# Fitting a minibinder to a ferritin-like protein

How can a binder grip a surface where positive and negative charges crowd around small nonpolar patches? Burying a nonpolar group is usually favourable, but burying a charge costs energy unless it finds a partner. A mostly helical site on a Ferritin/DPS domain-containing protein from Candidatus Paracaedibacteraceae poses this problem. All structures and outcomes here are computed rather than measured, with each mutation's effect inferred from a predicted interface.

Target sequence: MIIDIGIDKKGRKVVVDAALRVLADTFILSLKTRNYHWNITGIHFKYLHEFFQEIYESLDAAGDEIAERIRALGFYCPASYTEFMAISAIKEEKGSLESMDMVRRLVLDIELLIRRTNEVKTVALSVDDDATADLMIGRLQELGKFAWMLRSHLE

Starting binder, 91 residues: QQDEDEEDDDDDLAEILLMFIFRLSDDADREEMKEIRRILKRLIEEAKEDDDDDDAAEILKIMLKVLEALIGALGPKDDDDDDEDDDDDDQ

A model of the two together, with the target as the first chain:
Amino acid sequence: MIIDIGIDKKGRKVVVDAALRVLADTFILSLKTRNYHWNITGIHFKYLHEFFQEIYESLDAAGDEIAERIRALGFYCPASYTEFMAISAIKEEKGSLESMDMVRRLVLDIELLIRRTNEVKTVALSVDDDATADLMIGRLQELGKFAWMLRSHLE
Amino acid sequence: QQDEDEEDDDDDLAEILLMFIFRLSDDADREEMKEIRRILKRLIEEAKEDDDDDDAAEILKIMLKVLEALIGALGPKDDDDDDEDDDDDDQ
């Protein structure tokens, strides 16, 4: 049965290709934020331990929404870390870090994700995919709040 | 009944070009993106004169729309870009 939602297959594919990059970023960053949640130490432990959990839970929920939007557009959604690492701009975290370095790196990664999420919004609007653009706008609002709150720890 | 279409070779090339456009956008390579824009505009004009390339013209037009939107999203970095010819006579 052919999908007939007012966006032709070529336009839907372009949006999917853009969205897959943000999907990959989201899954990689979720694990990176869990790394920080597990390994945080120091005077800010309780607050940052809980705040990092809030962030990766938001990223996990977003991953599901983005993947399901890709499926609604009619395309297979990859679900392997090998495929995600091939297209993500987020670098995995290895080794141990001081608590404020975790915060700094997370701010930079979230801002990178914000820029790439804006890219998907722009692509979606260019082919009249308002539903994908609206999803991206919601992600931008939540990511922007996290970036502000994290950056406030750095003064 | 039959499985997928066989226009995949042209779709593969379009996919490669699209991924290249996204990479240029990630790197904010504005001048290269403007070059690709010029190339896409020329290819679209050539496809208008070729009656059998409607499918190719459609993907090229979508790619041009996407590229123009991505260039616009980078913002105006430098003044007086030559892409706008509306200011060379009025001073």

The binder meets the site with helices 1 and 3. Each round mutates the parent, the best design so far. Residues belong to the binder unless marked as the target's.

## Round 1: D11L, E15R, F22L

On helix 1, D11 grazes target K10, E15 forms a salt bridge with target K13 but lies near the acidic target D17, and F22 rests on target D17, A18 and R21. Would D11L, E15R and F22L make the binder better?

Prediction: Probably, yes, and this becomes the parent. L11 lies against target K10 and K13, whose hydrocarbon stems suit leucine. R15 meets target D17, though near the like charge of target K13, and L22 keeps target A18 and R21. Better packing and charge pairing may both contribute.

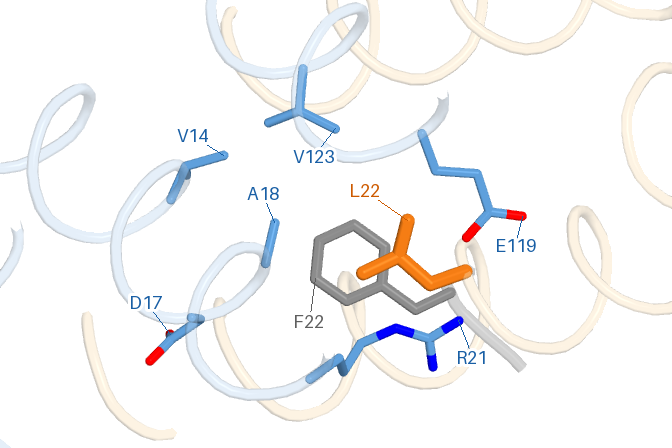
F22L, with the old side chain gray, the new one orange, and target residues including D17, A18 and R21 blue. The close-ups each come from a single predicted structure, whose polar contacts are dashed; only those that persist from model to model count as bonds in the text.

## Round 2: L11I, L70M

L11 touches target K10 and K13, while L70 on helix 3 covers target E119, T122 and V123. What verdict would you give L11I with L70M?

Prediction: Very unfavourable; modelled binding falls sharply and the parent stays. The variant has no reliable placement on the target. Both mutations preserve nonpolar character, so shape may matter at one or both positions.

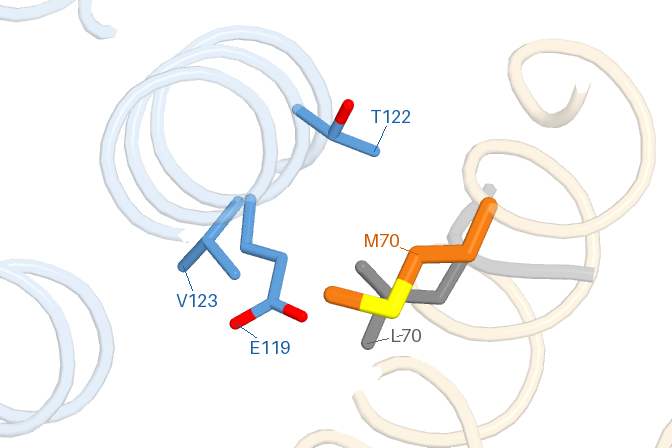
L70M beside target E119, T122 and V123.

## Round 3: M19Y, A73M

M19 on helix 1 rests against target D17 and R21, and A73 on helix 3 just reaches target T122. Are M19Y and A73M likely to strengthen binding?

Prediction: Yes, likely, and both carry forward. Y19 keeps those contacts and adds a hydrogen bond to the backbone of target D17. M73 stretches across target N118, E119 and T122. Either the added bond or the broader packing could explain the gain.

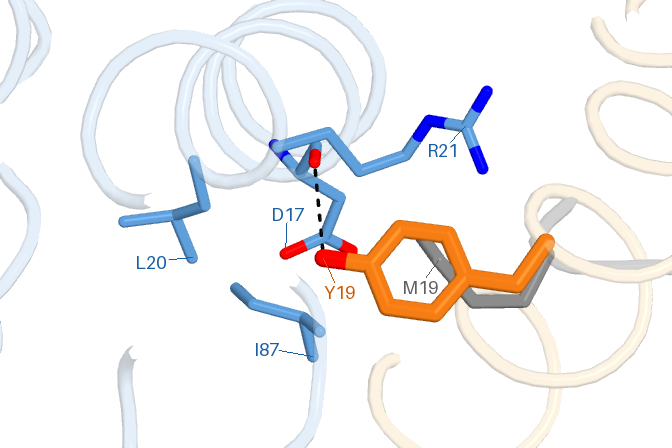
M19Y with target D17, L20, R21 and I87.

## Round 4: L22F

L22 sits among target A18, R21 and E119. Weaker or stronger: the binder with L22F, which restores the original residue?

Prediction: Much weaker, so leucine stays. F22 additionally reaches target V123, but L18 leaves target A18, and the hydrogen bonds from Y19 to target D17 and from the D26 backbone to target E119 disappear. The bulkier ring probably nudges helix 1 out of its fit.

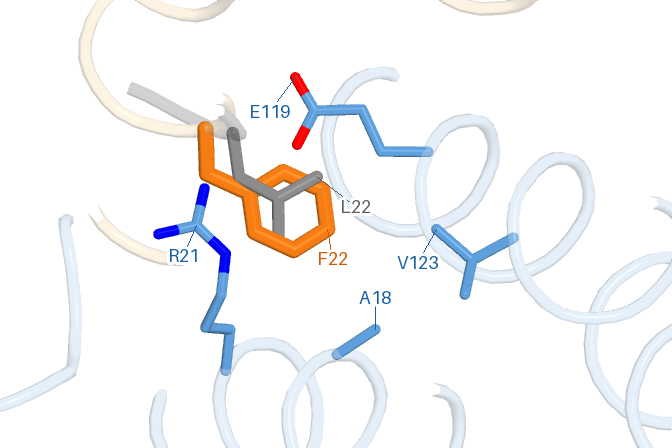
L22F among target A18, R21, E119 and V123.

## Round 5: R15A, Y19V

R15 now forms a salt bridge with target D17, while Y19 bonds to that residue's backbone and leans on target R21. Should R15A with Y19V be avoided?

Prediction: Yes, expected binding drops, and the parent stands. A15 only brushes target K13 and D17, and V19 makes no consistent contact. These shorter side chains seem unable to replace the hold around target D17.

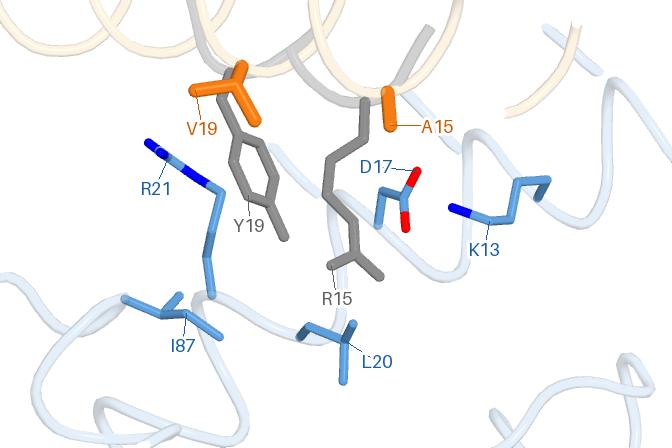
R15A and Y19V with target K13, D17 and R21.

## Round 6: Y19F, S25N, D26N

Y19 bonds to the backbone of target D17. Further along helix 1, S25 and the D26 backbone hydrogen-bond to target E119, and D26 pairs with target R21 and R116. Does binding rise after Y19F, S25N and D26N?

Prediction: No, it falls steeply, leaving no dependable pose, and the mutations are dropped. Phenylalanine lacks tyrosine's hydroxyl, while asparagine is bulkier than serine and lacks aspartate's charge. Any of these differences could be responsible.

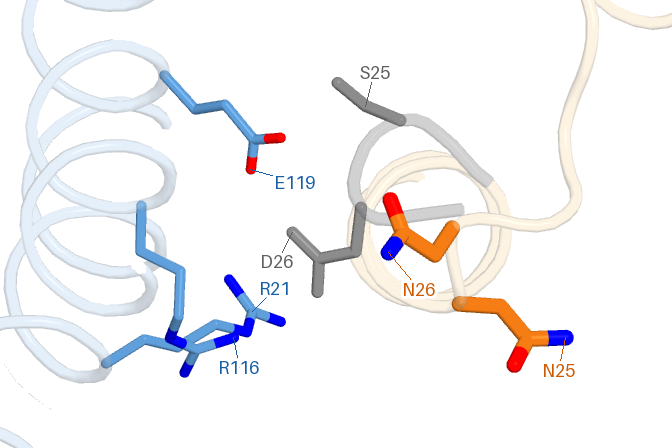
D26N and S25N with target R21, R116 and E119.

## Round 7: L22W, I62Q

L22 contacts target A18, R21 and E119, and I62 on helix 3 lies against target K10 and V14. Would L22W and I62Q make the binder better?

Prediction: Probably not; it looks far worse, and the parent remains. Its position on the target is uncertain. Tryptophan may crowd position 22 as phenylalanine seems to, and polar glutamine may be a poor partner for target V14.

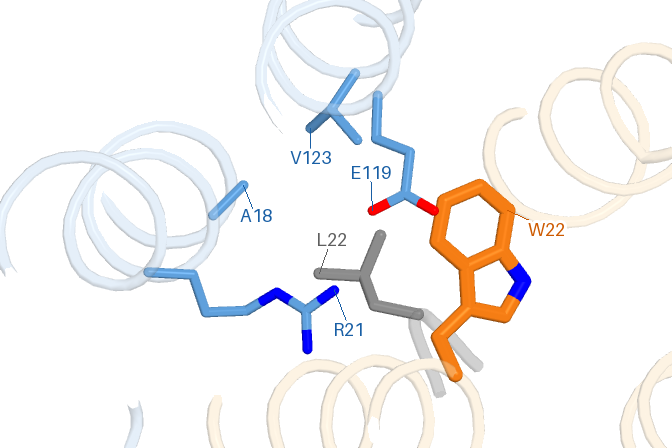
L22W, overlaid on the parent's pose, with target A18, R21, E119 and V123.

## Round 8: M63W, K65F

On helix 3, M63 lightly touches target V14, and K65 skims target S126. What verdict would you give M63W with K65F?

Prediction: Strongly unfavourable; computed binding goes down, and neither is kept. No trustworthy complex emerges. Such light contacts explain little, though the large rings might disturb the binder's own helix packing.

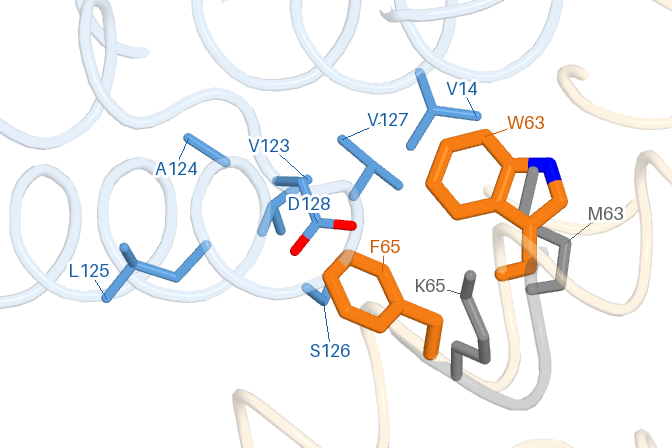
M63W and K65F, overlaid on the parent's pose, with target V14, V123 and S126.

## Round 9: Y19W, I59D, I62L

Y19 engages target D17 and R21. On helix 3, I59 touches target K10, and I62 touches target K10 and V14. Are Y19W, I59D and I62L likely to strengthen binding?

Prediction: No, probably neutral, so the parent is retained. D59 gains a salt bridge with target K10 and L62 keeps isoleucine's contacts, but W19 loses the hydrogen bond and hardly reaches target D17. Gains and losses may cancel.

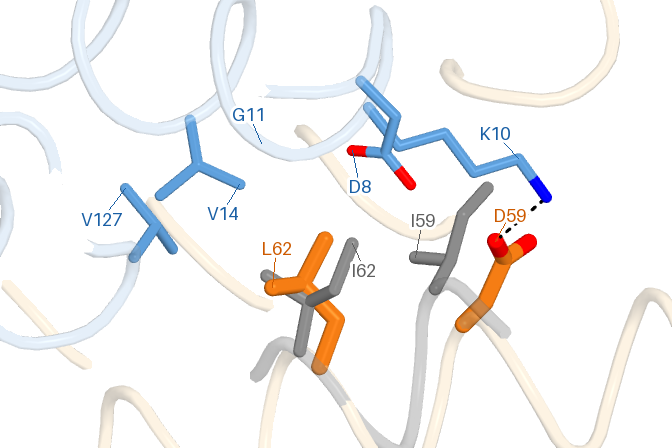
I62L and I59D with target D8, K10 and V14.

## Round 10: L22Y, D26L, E58G

L22 nestles against target A18, R21 and E119, and D26 bridges target R21 and R116. E58 on helix 3 pairs with target K10, close to the acidic target D8. Weaker or stronger: the binder with L22Y, D26L and E58G?

Prediction: Far weaker, with no clear binding arrangement, and the parent holds. Plausible causes are another ring at position 22 and the removal of acids that complement the target's positive charges.

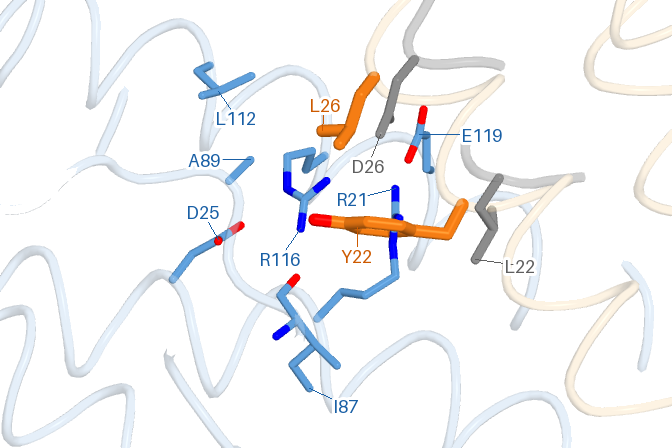
L22Y and D26L, overlaid on the parent's pose, with target R21, R116 and E119.

## Round 11: S25A, A69I, M73L

S25 hydrogen-bonds to target E119. On helix 3, A69 grazes target T122 and S126, and M73 spans target N118, E119 and T122. Should S25A, A69I and M73L be avoided?

Prediction: As a set, yes; modelled binding drops heavily and they are discarded. With the pose unresolved, the lost hydroxyl, extra bulk at 69 and shorter reach at 73 all remain possible causes.

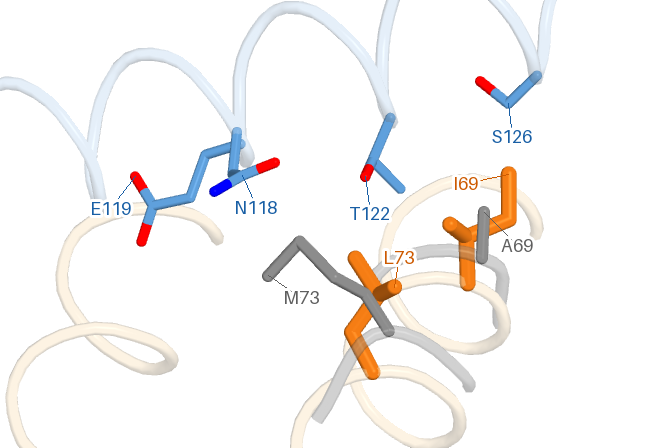
M73L and A69I, overlaid on the parent's pose, with target N118, E119, T122 and S126.

## Round 12: K65Q

K65 makes only glancing contact with target S126. Does binding rise after K65Q?

Prediction: No, it falls a long way, and lysine stays. The variant cannot be placed with confidence, which the contacts do not explain. Lysine's positive charge might help stabilise this very acidic binder.

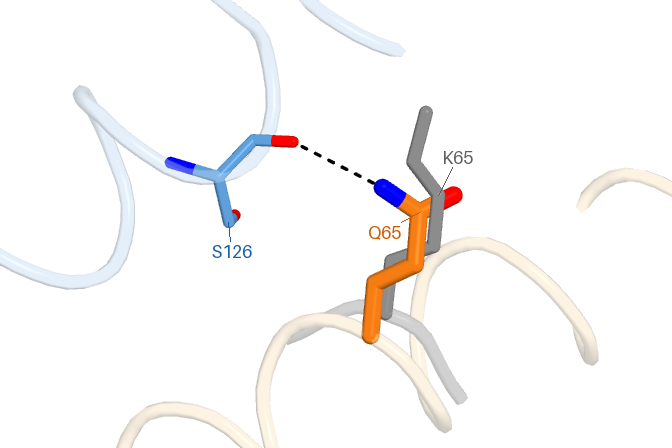
K65Q beside target S126.

## Round 13: D26N, K65H

D26 forms salt bridges with target R21 and R116, while K65 brushes target S126. Would D26N and K65H make the binder better?

Prediction: Probably not; it looks much worse and has no convincing pose, so the parent continues. Asparagine cannot form those salt bridges, but round 12 suggests that losing K65 could be enough alone.

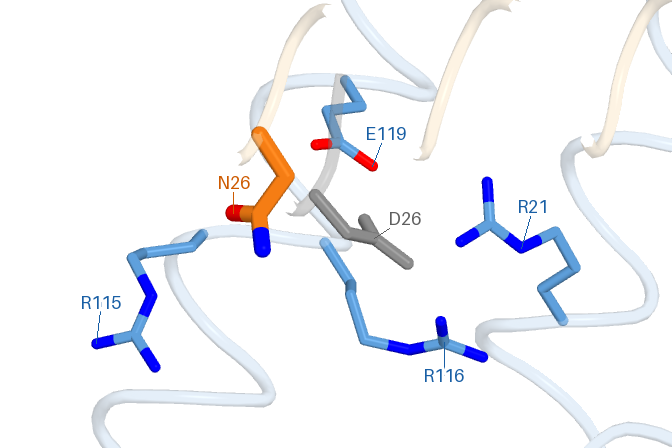
D26N with target R21, R115, R116 and E119.

## Round 14: R15Q, L17I

R15 pairs with target D17 near target K13, while L17 on the same binder helix has no consistent target contact. What verdict would you give R15Q with L17I?

Prediction: Very unfavourable; expected binding plunges, and neither carries forward. The new contacts are uncertain. Glutamine gives up the charge pairing, and isoleucine, branched near the backbone, may suit the helix less well.

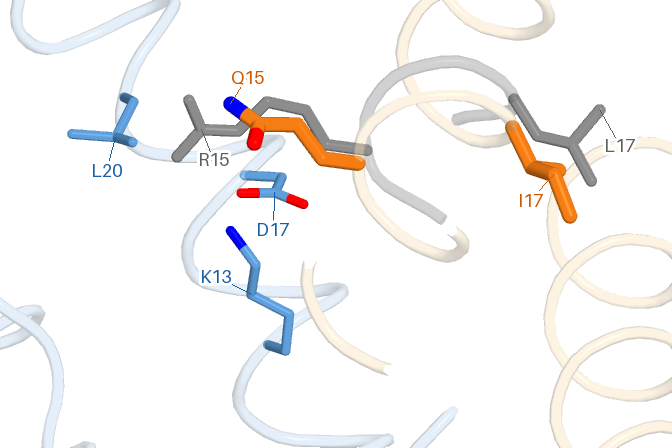
R15Q and L17I with target K13, D17 and L20.

## Round 15: A14M

A14 on helix 1 makes no lasting contact with the target. Is A14M likely to strengthen binding?

Prediction: Yes, likely, and it is kept. M14 settles against target K10, while L11 loses its contact with that lysine and D55 loses both packing and a salt bridge there. Flexible methionine may cover the lysine's stem well enough to outweigh those losses.

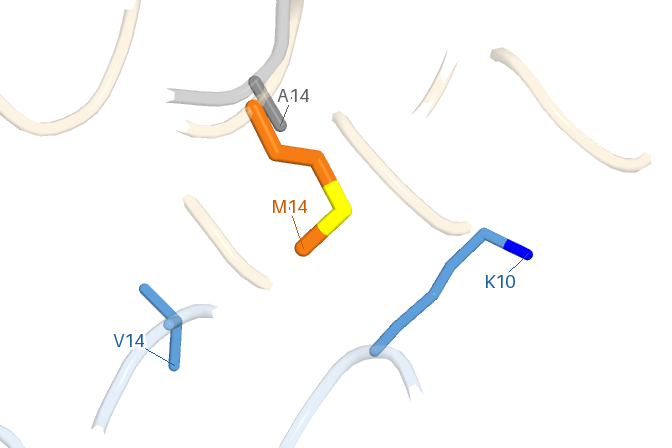
A14M with target K10 and V14.

## What does this target want from a binder?

The best design carries D11L, A14M, E15R, M19Y, F22L and A73M. It is predicted to bind far better than the start, with a confidently modelled interface.

Final sequence: QQDEDEEDDDLDLMRILLYFILRLSDDADREEMKEIRRILKRLIEEAKEDDDDDDAAEILKIMLKVLEALIGMLGPKDDDDDDEDDDDDDQ

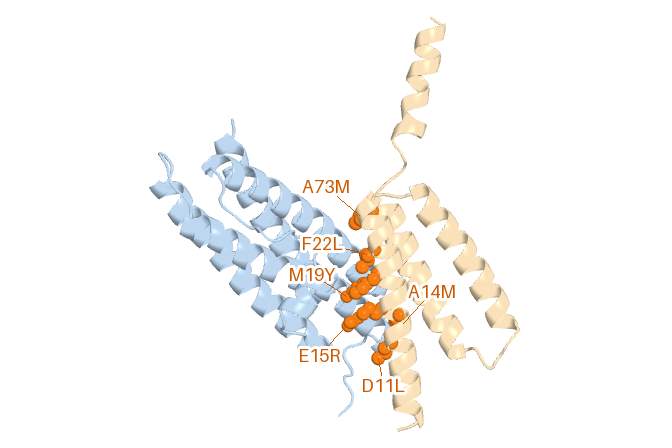
The final complex, with the target pale blue, the binder pale orange and side chains that differ from the start as orange spheres.

The predictions favour nonpolar side chains laid over the target's small hydrophobic residues and the stems of its charged ones. On helix 1, L11 and M14 cover target K13 and K10 respectively, while L18 and L22 meet around target A18. On helix 3, I59, I62 and V66 collectively cover target K10, V14 and V123, and L70 and M73 rest on target E119 and T122.

Around this packing, they favour matched polar partners: R15 and Y19 for target D17, S25 for target E119, D26 for target R21 and R116, and E7 and E58 for target K9 and K10. These preferences rest on modelled contacts and combined mutations, so their individual worth is uncertain.

The clearest predictions come from single mutations, which favour methionine over alanine at 14, leucine over phenylalanine at 22, and lysine over glutamine at 65. The predictions argue against aromatic rings at 22, against stripping the charges from 15 and 26, and against assuming that a residue with as little contact as K65 is free to change.